Reading a nanobody interface one mutation at a time: DUF1922 domain protein

The target is a DUF1922 domain-containing protein from Methanomicrobiaceae, and the sequence used here may be only one domain of it.

Target sequence: MYRVIRCPGCQTFTYVDPYQHWKLCHICGEVIDASRAPVYLEVLNHRDADDLICRLESFLNDVGREDLDEDEKSKLRSEYTRWVRSRMT

The binder is a nanobody, a single antibody domain that meets its target mainly through three variable loops, CDR1, CDR2 and CDR3. Residues are numbered sequentially along each chain.

Starting binder sequence: QVQLVETGGGLVQPGGSLKLSCAASGSDLSGYTLGWYRQAPGKQRELVATMFFGISSNSEDSVKGRFTISRDNAKNTVYLQMNSLKPEDTAVYYCNAKDPAGGIDNYWGQGTQVTVSS

Predicted structure:
């Protein structure tokens, strides 16, 4: 599973593959400790990560918000799992 | 290919309510970014409410607290509940679904007219 995370330096959304321990932030250049970063969402592949980040950033911008609240994050995780399962049938 | 069909528009008096429906066929709407847009005569189309993976929000202050997007997954249908309607809400309302996988697949219904008048 790929892990969607936020850069601790600039808060941009990014992702790491299952084997990455470190990631250089593409926006601010911070070296992110992937083993300690809070997981925003786990996704199947890098295409899902790219698409979800783009759409999540667009949604937040459209509604004038900087982040989801914790209940919304839980909803996102459960809805993604359901969406993945519907594609596998 | 997703097809979207809006229903529920009509003529309503100020202060009234309407519930718009958008039935989808061709694909399950799970994972799509869903939206309701409106276009009044002489104005640009504007986002009214949106839902991202079941998370909903209004984008326009003038409808905040009055319009609510929701969905029924079993019926593959998205709704817009409109309360406390005002003459300035008069517009053609469009349902929109954006494909999460492609970014370029952007589906629109044909729209439904809402007229708020005395």
């Amino acid at each position: 599973m790929y892990r969607v995370i936020r850069c601790p330096g600039c808060q941009t959304f990014t992702y790491v593959d299952p084997y990455q321990h470190w990631k250089l932030c593409h926006i601010c250049g911070e070296v992110i400790d992937a083993s300690r970063a809070p997981v925003y969402l786990e996704v199947l592949n890098h295409r899902d990560a790219d698409d979800l980040i783009c759409r999540l950033e667009s949604f937040l911008n459209d509604v004038g918000r900087e982040d989801l609240d914790e209940d919304e994050k839980s909803k996102l995780r459960s809805e993604y799992t359901r969406w993945v399962r519907s594609r596998m049938t | 290919q997703v097809q979207l069909v809006e229903t529920g528009g009509g003529l309503v008096q100020p202060g009234g309510s309407l519930k718009l429906s958008c039935a989808a066929s061709g694909s399950d709407l799970s994972g799509y970014t869903l939206g309701w847009y409106r276009q009044a005569p002489g104005k640009q189309r504007e986002l009214v409410a949106t839902m991202f993976f079941g998370i909903s929000s209004n984008s326009e202050d003038s409808v905040k607290g009055r319009f609510t997007i929701s969905r029924d997954n079993a019926k593959n249908t998205v709704y817009l509940q409109m309360n406390s309607l005002k003459p300035e809400d008069t517009a053609v309302y469009y349902c929109n679904a954006k494909d999460p996988a492609g970014g370029i697949d952007n589906y629109w219904g044909q729209g439904t007219q809402v007229t708020v008048s005395s």

The site is a mostly helical surface on the target. Its middle is greasy, with Leu52, Leu56, Phe59, Leu76, Tyr80 and Trp83, and charged residues such as Arg55, Asp62, Glu72 and Glu79 lie among and around them. In the starting binder, CDR2 does most of the packing: Phe52 and Phe53 cover much of the greasy area, Ile55 rests on Phe59, Leu68 and Leu76, and Ser57 touches Phe59 and Val63. CDR3 adds backbone hydrogen bonds from Lys98 and Asp99 to Arg55, while Pro100 packs against Arg55 and Trp83. In CDR1, Ser30 hydrogen-bonds to Arg82.

Everything here, structures and outcomes alike, is computed by a prediction model, and none of it has been tested at the bench. Each mutant is compared with the template, the best binder so far, and replaces it only if predicted to be better.

1. What happens to affinity for the target when Phe52Ile and Phe53Tyr are introduced together into the binder? Predicted affinity falls sharply, and the template stays as it was. Phe52 packs on Leu52, Arg55, Leu56, Phe59 and Leu76, and Phe53 on Leu52, Leu76, Glu79, Tyr80 and Trp83. With both changed, the model no longer places the binder reliably, so there are no new contacts to interpret. Ile52 lacks an aromatic ring and Tyr53 brings a polar hydroxyl; either could plausibly hurt, but the pair cannot say which does.

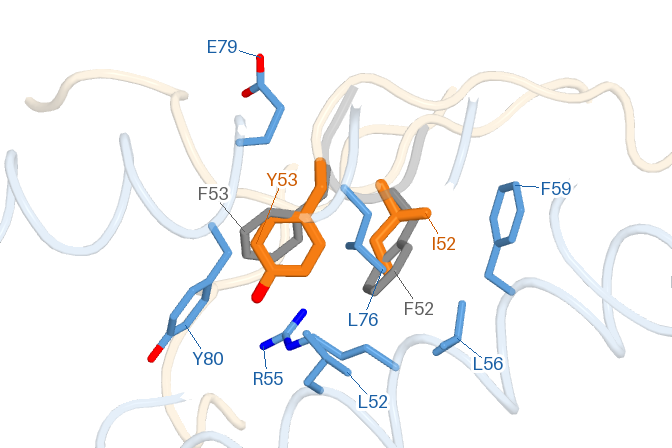
Phe52Ile and Phe53Tyr near target residues Leu52, Arg55, Leu56, Phe59, Leu76, Glu79 and Tyr80, with the old side chains in gray, the new ones in orange and the target in blue. Each close-up shows one of several predicted models, with close polar atoms joined by dashes; the text counts only contacts that most of the models share.

2. If you can, please tell me: with the Asp99Pro variant, does the binder become less sticky toward the target? No, it is predicted to become stickier, and this mutant becomes the template. Asp99 gives a backbone hydrogen bond to Arg55, whereas Pro99 makes only slight contact there. Nearby, Ala101 gains a backbone hydrogen bond to Asp51, and Pro100 gives up its packing on Arg55. Proline restricts the backbone, so a stiffer CDR3 may be part of the benefit, though the contacts alone do not establish it.

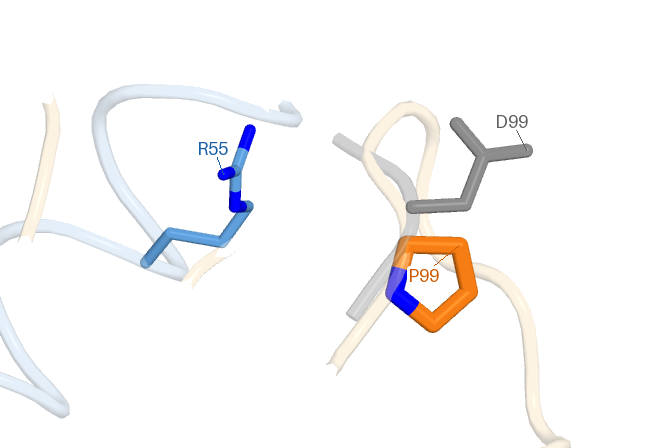
Asp99Pro beside target residue Arg55.

3. How would binding to the target shift if the binder took on Ser57Ile and Gly102Ala? It would probably strengthen, according to the model, and the double mutant is carried forward. Ser57 touches Phe59 and Val63; Ile57 keeps both and adds Arg65. Gly102 has no steady contact, while Ala102 packs on Cys54 and makes a backbone hydrogen bond to Asp51, replacing the one from Ala101. Lys98 also gains a salt bridge with Asp62. A larger, greasier side chain plausibly suits the surface around Phe59 and Val63, but the two mutations arrive together and share the credit.

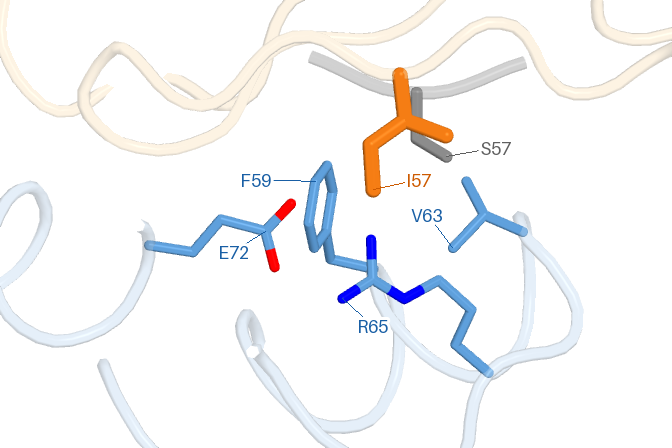
Ser57Ile near target residues Phe59, Val63, Arg65 and Glu72.

4. Describe the change in predicted affinity resulting from Phe53Tyr plus Ile57Asp. Predicted affinity falls sharply, so the template is kept. Tyr53 retains Leu52, Leu76, Glu79 and Tyr80 but loses Trp83. Asp57 still touches Phe59 and Val63, but gives up Arg65 and sits close to Asp62, where two negative charges should repel. The whole binder shifts: Leu47 leaves Asp62 and Thr50 leaves Phe59, while CDR1 picks up new contacts with Arg82 and Glu79. The charge clash is a reasonable suspect, but Tyr53 may contribute too.

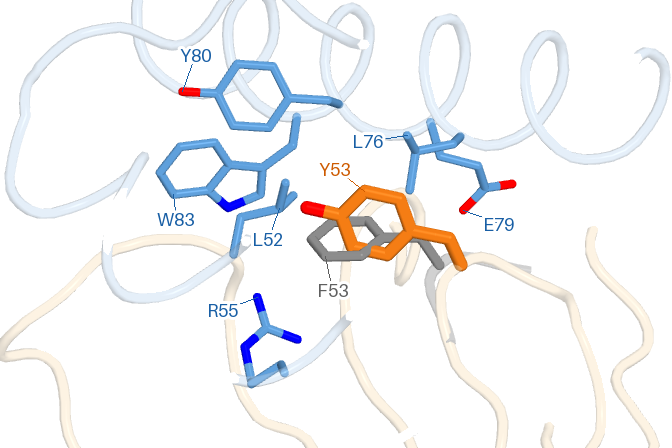
Phe53Tyr near target residues Leu52, Arg55, Leu76, Glu79, Tyr80 and Trp83.

5. Is complex formation with the target favoured or disfavoured by Thr33Tyr with Phe53Ile? Strongly disfavoured, the model predicts, and the template does not change. Thr33 in CDR1 only grazes Arg55 and Phe59, whereas Phe53 is a major CDR2 contact with Leu52, Leu76, Glu79, Tyr80 and Trp83. The mutant has no trustworthy predicted placement, so its contacts cannot be read. Replacing the ring of Phe53 with a smaller aliphatic chain may cost packing, yet the bulkier Tyr33 could also be at fault.

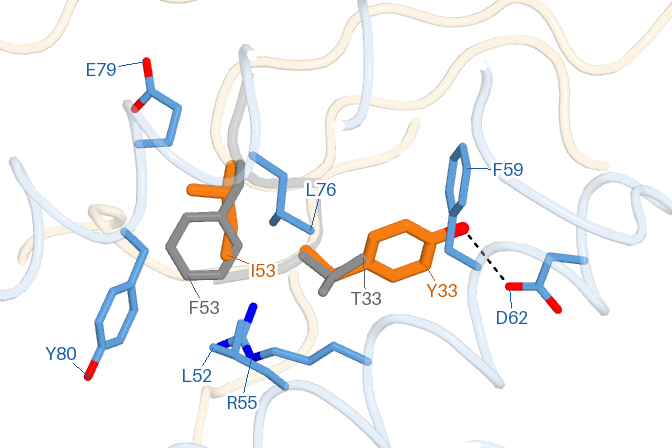
Thr33Tyr and Phe53Ile near target residues Leu52, Arg55, Phe59, Asp62, Leu76, Glu79 and Tyr80.

6. Is binding better after Pro99Asp and Ile104Tyr, or not? Not; it is predicted to be worse, and the template remains. In the current template Pro99 makes a backbone hydrogen bond to Arg55. Asp99 forms a salt bridge with Arg55 instead, which looks attractive on paper. Ile104 barely meets Arg55, and Tyr104 finds no steady partner. Elsewhere, Leu47 loses Asp62 and Ile55 loses Leu76, while Pro100 gains Ser58 and Ala101 gains Asp51. The new salt bridge evidently does not make up for the rest in the model, but the pair leaves the blame shared.

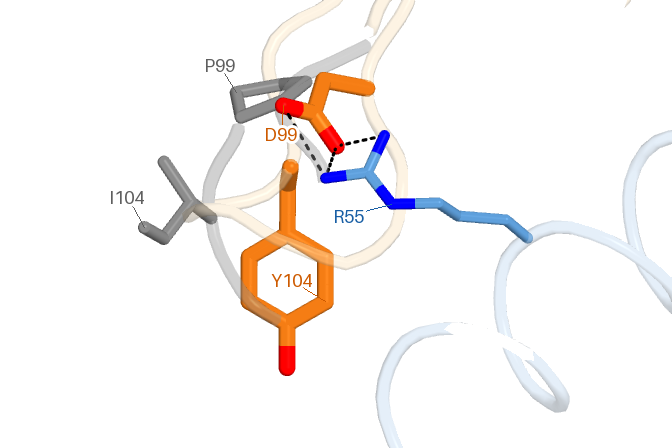
Pro99Asp and Ile104Tyr near target residue Arg55.

7. What happens to affinity for the target when Pro99Asp is introduced into the binder on its own? Predicted affinity falls, and the template stays. Asp99 again trades the backbone hydrogen bond for a salt bridge with Arg55. Leu47 again loses Asp62, and Ile55 lets go of Lys75 and Leu76, although Pro100 and Ala101 gain packing on Ser58 and Arg55. With no second mutation present, the predicted loss belongs to position 99. One possible reason is that aspartate gives up proline's backbone restraint, so one added charge pair is not enough.

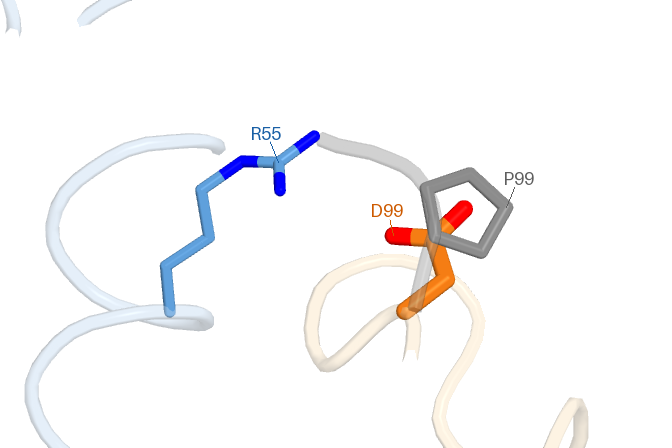
Pro99Asp, as a single mutation, beside target residue Arg55.

8. If you can, please tell me: with the Phe52Trp and Ile104Arg variant, does the binder become less sticky toward the target? No, stickier by prediction, and it becomes the new template. Trp52 packs on the same five residues as Phe52 did: Leu52, Arg55, Leu56, Phe59 and Leu76. Arg104, like Ile104, only brushes Arg55. Tryptophan's larger aromatic surface may fill this greasy area more fully, but the listed contacts barely change and do not show which mutation helps.

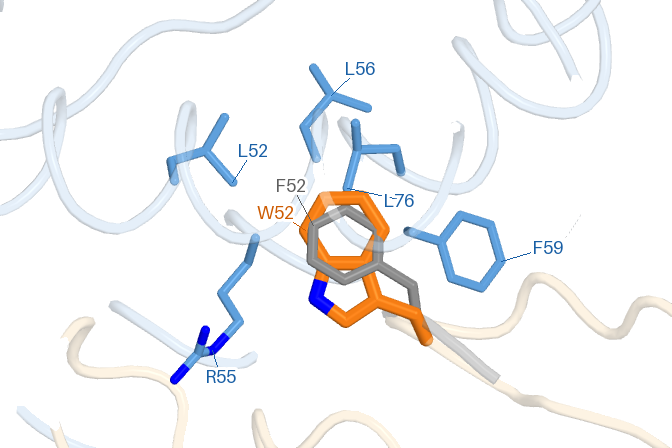
Phe52Trp near target residues Leu52, Arg55, Leu56, Phe59 and Leu76.

9. How would binding to the target shift if the binder took on Trp52Asp? It would likely weaken by a wide margin in the model's view, and the template holds its place. Trp52 covers Leu52, Arg55, Leu56, Phe59 and Leu76. Asp52 leaves the complex without a dependable predicted arrangement. Here the mutation is alone, so the loss traces to position 52. A small, charged side chain is a poor replacement for a large aromatic one over a mostly greasy surface, which probably explains the drop.

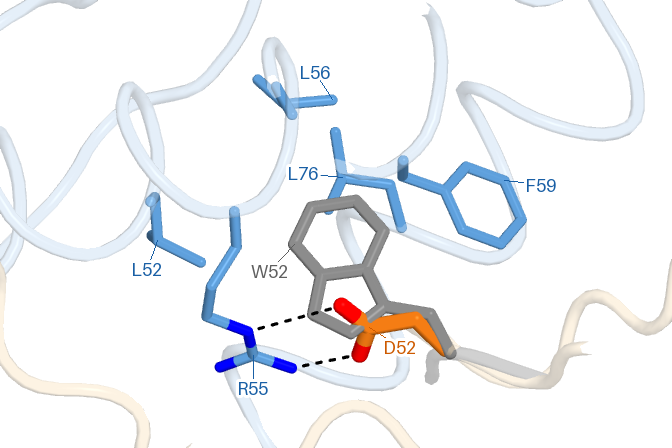
Trp52Asp near target residues Leu52, Arg55, Leu56, Phe59 and Leu76.

10. Describe the change in predicted affinity resulting from Phe53Leu. Predicted affinity falls, and the template is retained. Phe53 packs on Leu76, Glu79, Tyr80 and Trp83; Leu53 keeps the first three but loses Trp83. Ala101, over in CDR3, also loses its backbone hydrogen bond to Arg55. Leucine is still greasy, but it is smaller and has no ring, so it probably covers this aromatic corner less well.

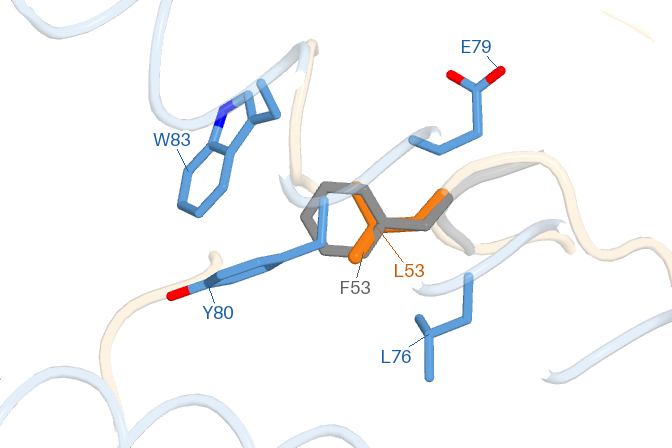
Phe53Leu near target residues Leu76, Glu79, Tyr80 and Trp83.

11. Is complex formation with the target favoured or disfavoured by Gly31Leu alongside Pro100Ser? Disfavoured, and heavily, in the prediction; the template is unchanged. Gly31 in CDR1 scarcely meets Trp83, whereas Leu31 packs on Arg55 and Trp83 and adds a backbone hydrogen bond to Arg55. Pro100 packs on Trp83, but Ser100 only skims Arg55. Ser30 and Ala101 lose backbone hydrogen bonds, to Trp83 and Arg55 respectively, and Leu47 loses Asp62. Leucine's added bulk may disturb its neighbours, though this pair cannot separate that from the loss of Pro100.

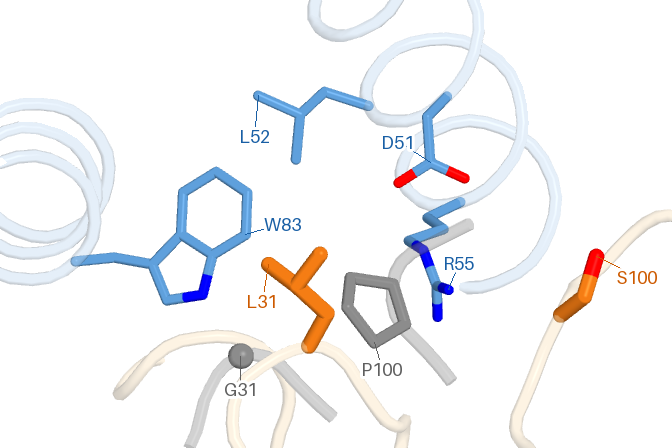
Gly31Leu and Pro100Ser near target residues Asp51, Leu52, Arg55 and Trp83.

12. Is binding better after Phe53Leu and Pro100Ser, or not? It is not; the model predicts much worse binding, and the template stands. Phe53 and Pro100 both pack on Trp83 in the template. With both replaced, no reliable complex is predicted, so the new contacts cannot be described. Phe53Leu alone gives a smaller predicted loss, which suggests that Pro100Ser adds to the damage, perhaps because serine is smaller and more polar.

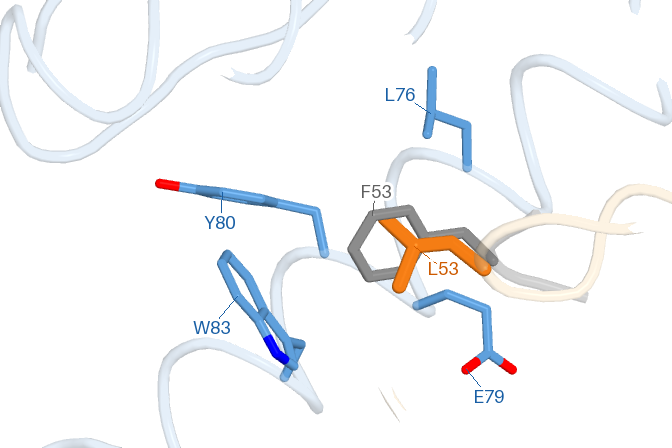
Phe53Leu near target residues Leu76, Glu79, Tyr80 and Trp83.

13. What happens to affinity for the target when Gly31Leu and Phe53Leu are introduced into the binder? Predicted affinity falls steeply, and the template carries on. Leu31 gains plenty, packing on Leu52, Glu79, Tyr80 and Trp83 with a backbone hydrogen bond to Glu79. Leu53, however, keeps only Leu76 and Glu79. The binder shifts, costing Leu47 its contact with Asp62 and Thr50 its contact with Phe59. Leu31 may be crowding into space that Phe53 normally covers, but both mutations could drive the shift.

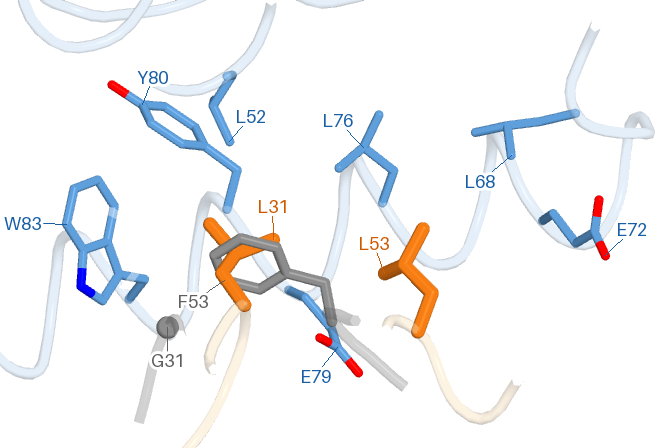
Gly31Leu and Phe53Leu near target residues Leu52, Leu68, Glu72, Leu76, Glu79, Tyr80 and Trp83.

14. If you can, please tell me: with the Gly31Leu variant, does the binder become less sticky toward the target? Yes, much less sticky by prediction, so the template is kept. Leu31 packs on Trp83, where Gly31 had only a faint contact. In exchange, Ser30 loses its backbone hydrogen bond to Trp83, Ala101 loses its own to Arg55, and Pro100 moves from Trp83 to Asp51 and Arg55. This single mutation shows that Leu31 is harmful by itself in the model, probably because its bulk displaces neighbouring contacts.

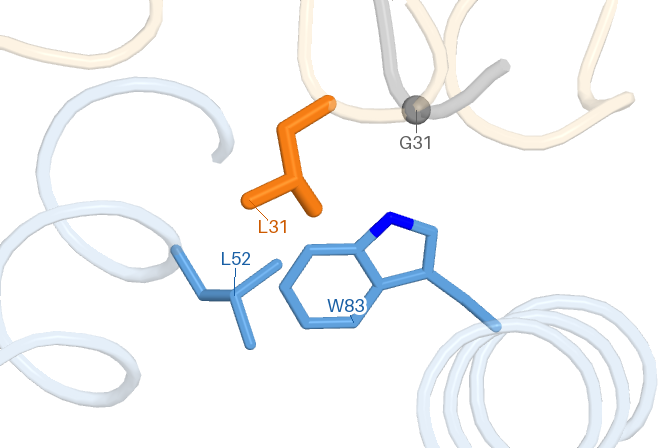
Gly31Leu near target residues Leu52 and Trp83.

15. How would binding to the target shift if the binder took on Phe53Leu and Ala102Asn? It would be expected to weaken greatly, and the template remains in place. Leu53 holds on to Leu76 and Trp83 but loses Glu79 and Tyr80. Ala102 packs on Asp51 and Cys54 and makes a backbone hydrogen bond to Asp51; Asn102 has no steady contact at all. Pro100 also leaves Trp83. The predicted drop is larger than for Phe53Leu alone, so Asn102 probably adds a cost, perhaps through its larger, polar side chain.

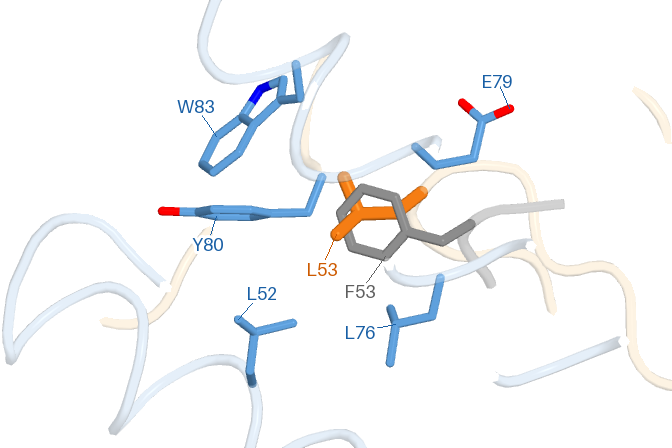
Phe53Leu near target residues Leu52, Leu76, Glu79, Tyr80 and Trp83.

16. Describe the change in predicted affinity resulting from Trp52Phe with Ala102Arg. Predicted affinity holds roughly steady, and without a gain the template is not replaced. Phe52 packs on the same five residues as Trp52. Arg102 keeps the backbone hydrogen bond to Asp51 and the packing on Asp51 and Cys54, then adds contact with Asp50 and salt bridges to Asp50 and Asp51. Opposite charges suit each other here, yet no net benefit appears. A small loss at one position may cancel a gain at the other, but the pair cannot show it.

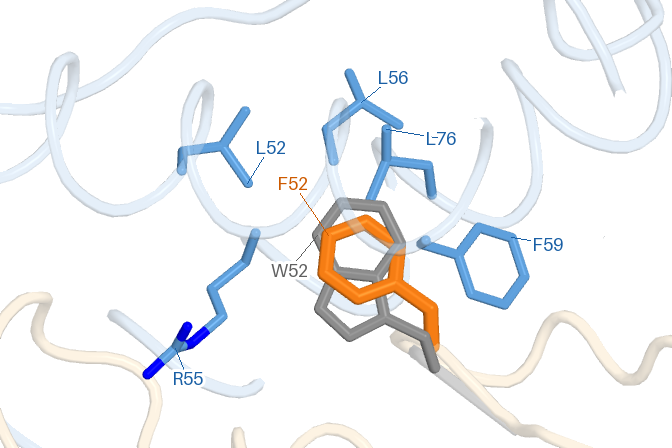
Trp52Phe near target residues Leu52, Arg55, Leu56, Phe59 and Leu76.

The best binder overall is therefore the template set by Phe52Trp with Ile104Arg, which also carries Ser57Ile, Asp99Pro and Gly102Ala. It is predicted to bind far better than the starting binder, with a confidently modelled interface.

Final binder sequence: QVQLVETGGGLVQPGGSLKLSCAASGSDLSGYTLGWYRQAPGKQRELVATMWFGISINSEDSVKGRFTISRDNAKNTVYLQMNSLKPEDTAVYYCNAKPPAAGRDNYWGQGTQVTVSS

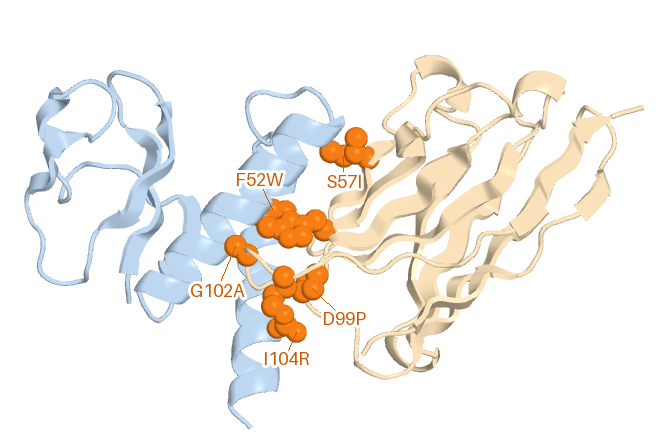
The whole final complex, with the target in pale blue, the binder in pale orange and the side chains that differ from the start as orange spheres.

What does this target want from a binder? The predictions favor a broad, greasy CDR2 surface, supported by a CDR3 that fits closely. Position 52 needs a large aromatic side chain: Trp or Phe serves, while Asp alone ruins the predicted complex. Position 53 favors Phe. Leu is worse even by itself, and Tyr and Ile appear only in pairs that do much worse. At position 57, Ile looks suitable beside Phe59 and Val63, and Asp looks risky near Asp62, though both were tried only with partners.

In CDR3, Pro99 is favored over Asp in both directions, despite the salt bridge Asp can make with Arg55. Pro100 seems worth keeping for its packing on Trp83. Position 102 appears to accept small Ala, or Arg facing Asp50 and Asp51, but probably not Asn. Position 104 remains unresolved, since its mutations always came with others and its contacts are slight. In CDR1, Gly31 should stay small, because Leu is harmful alone even as it gains contact with Trp83. The broader lesson is that an added contact or salt bridge is predicted to help only when the surrounding interface stays in place.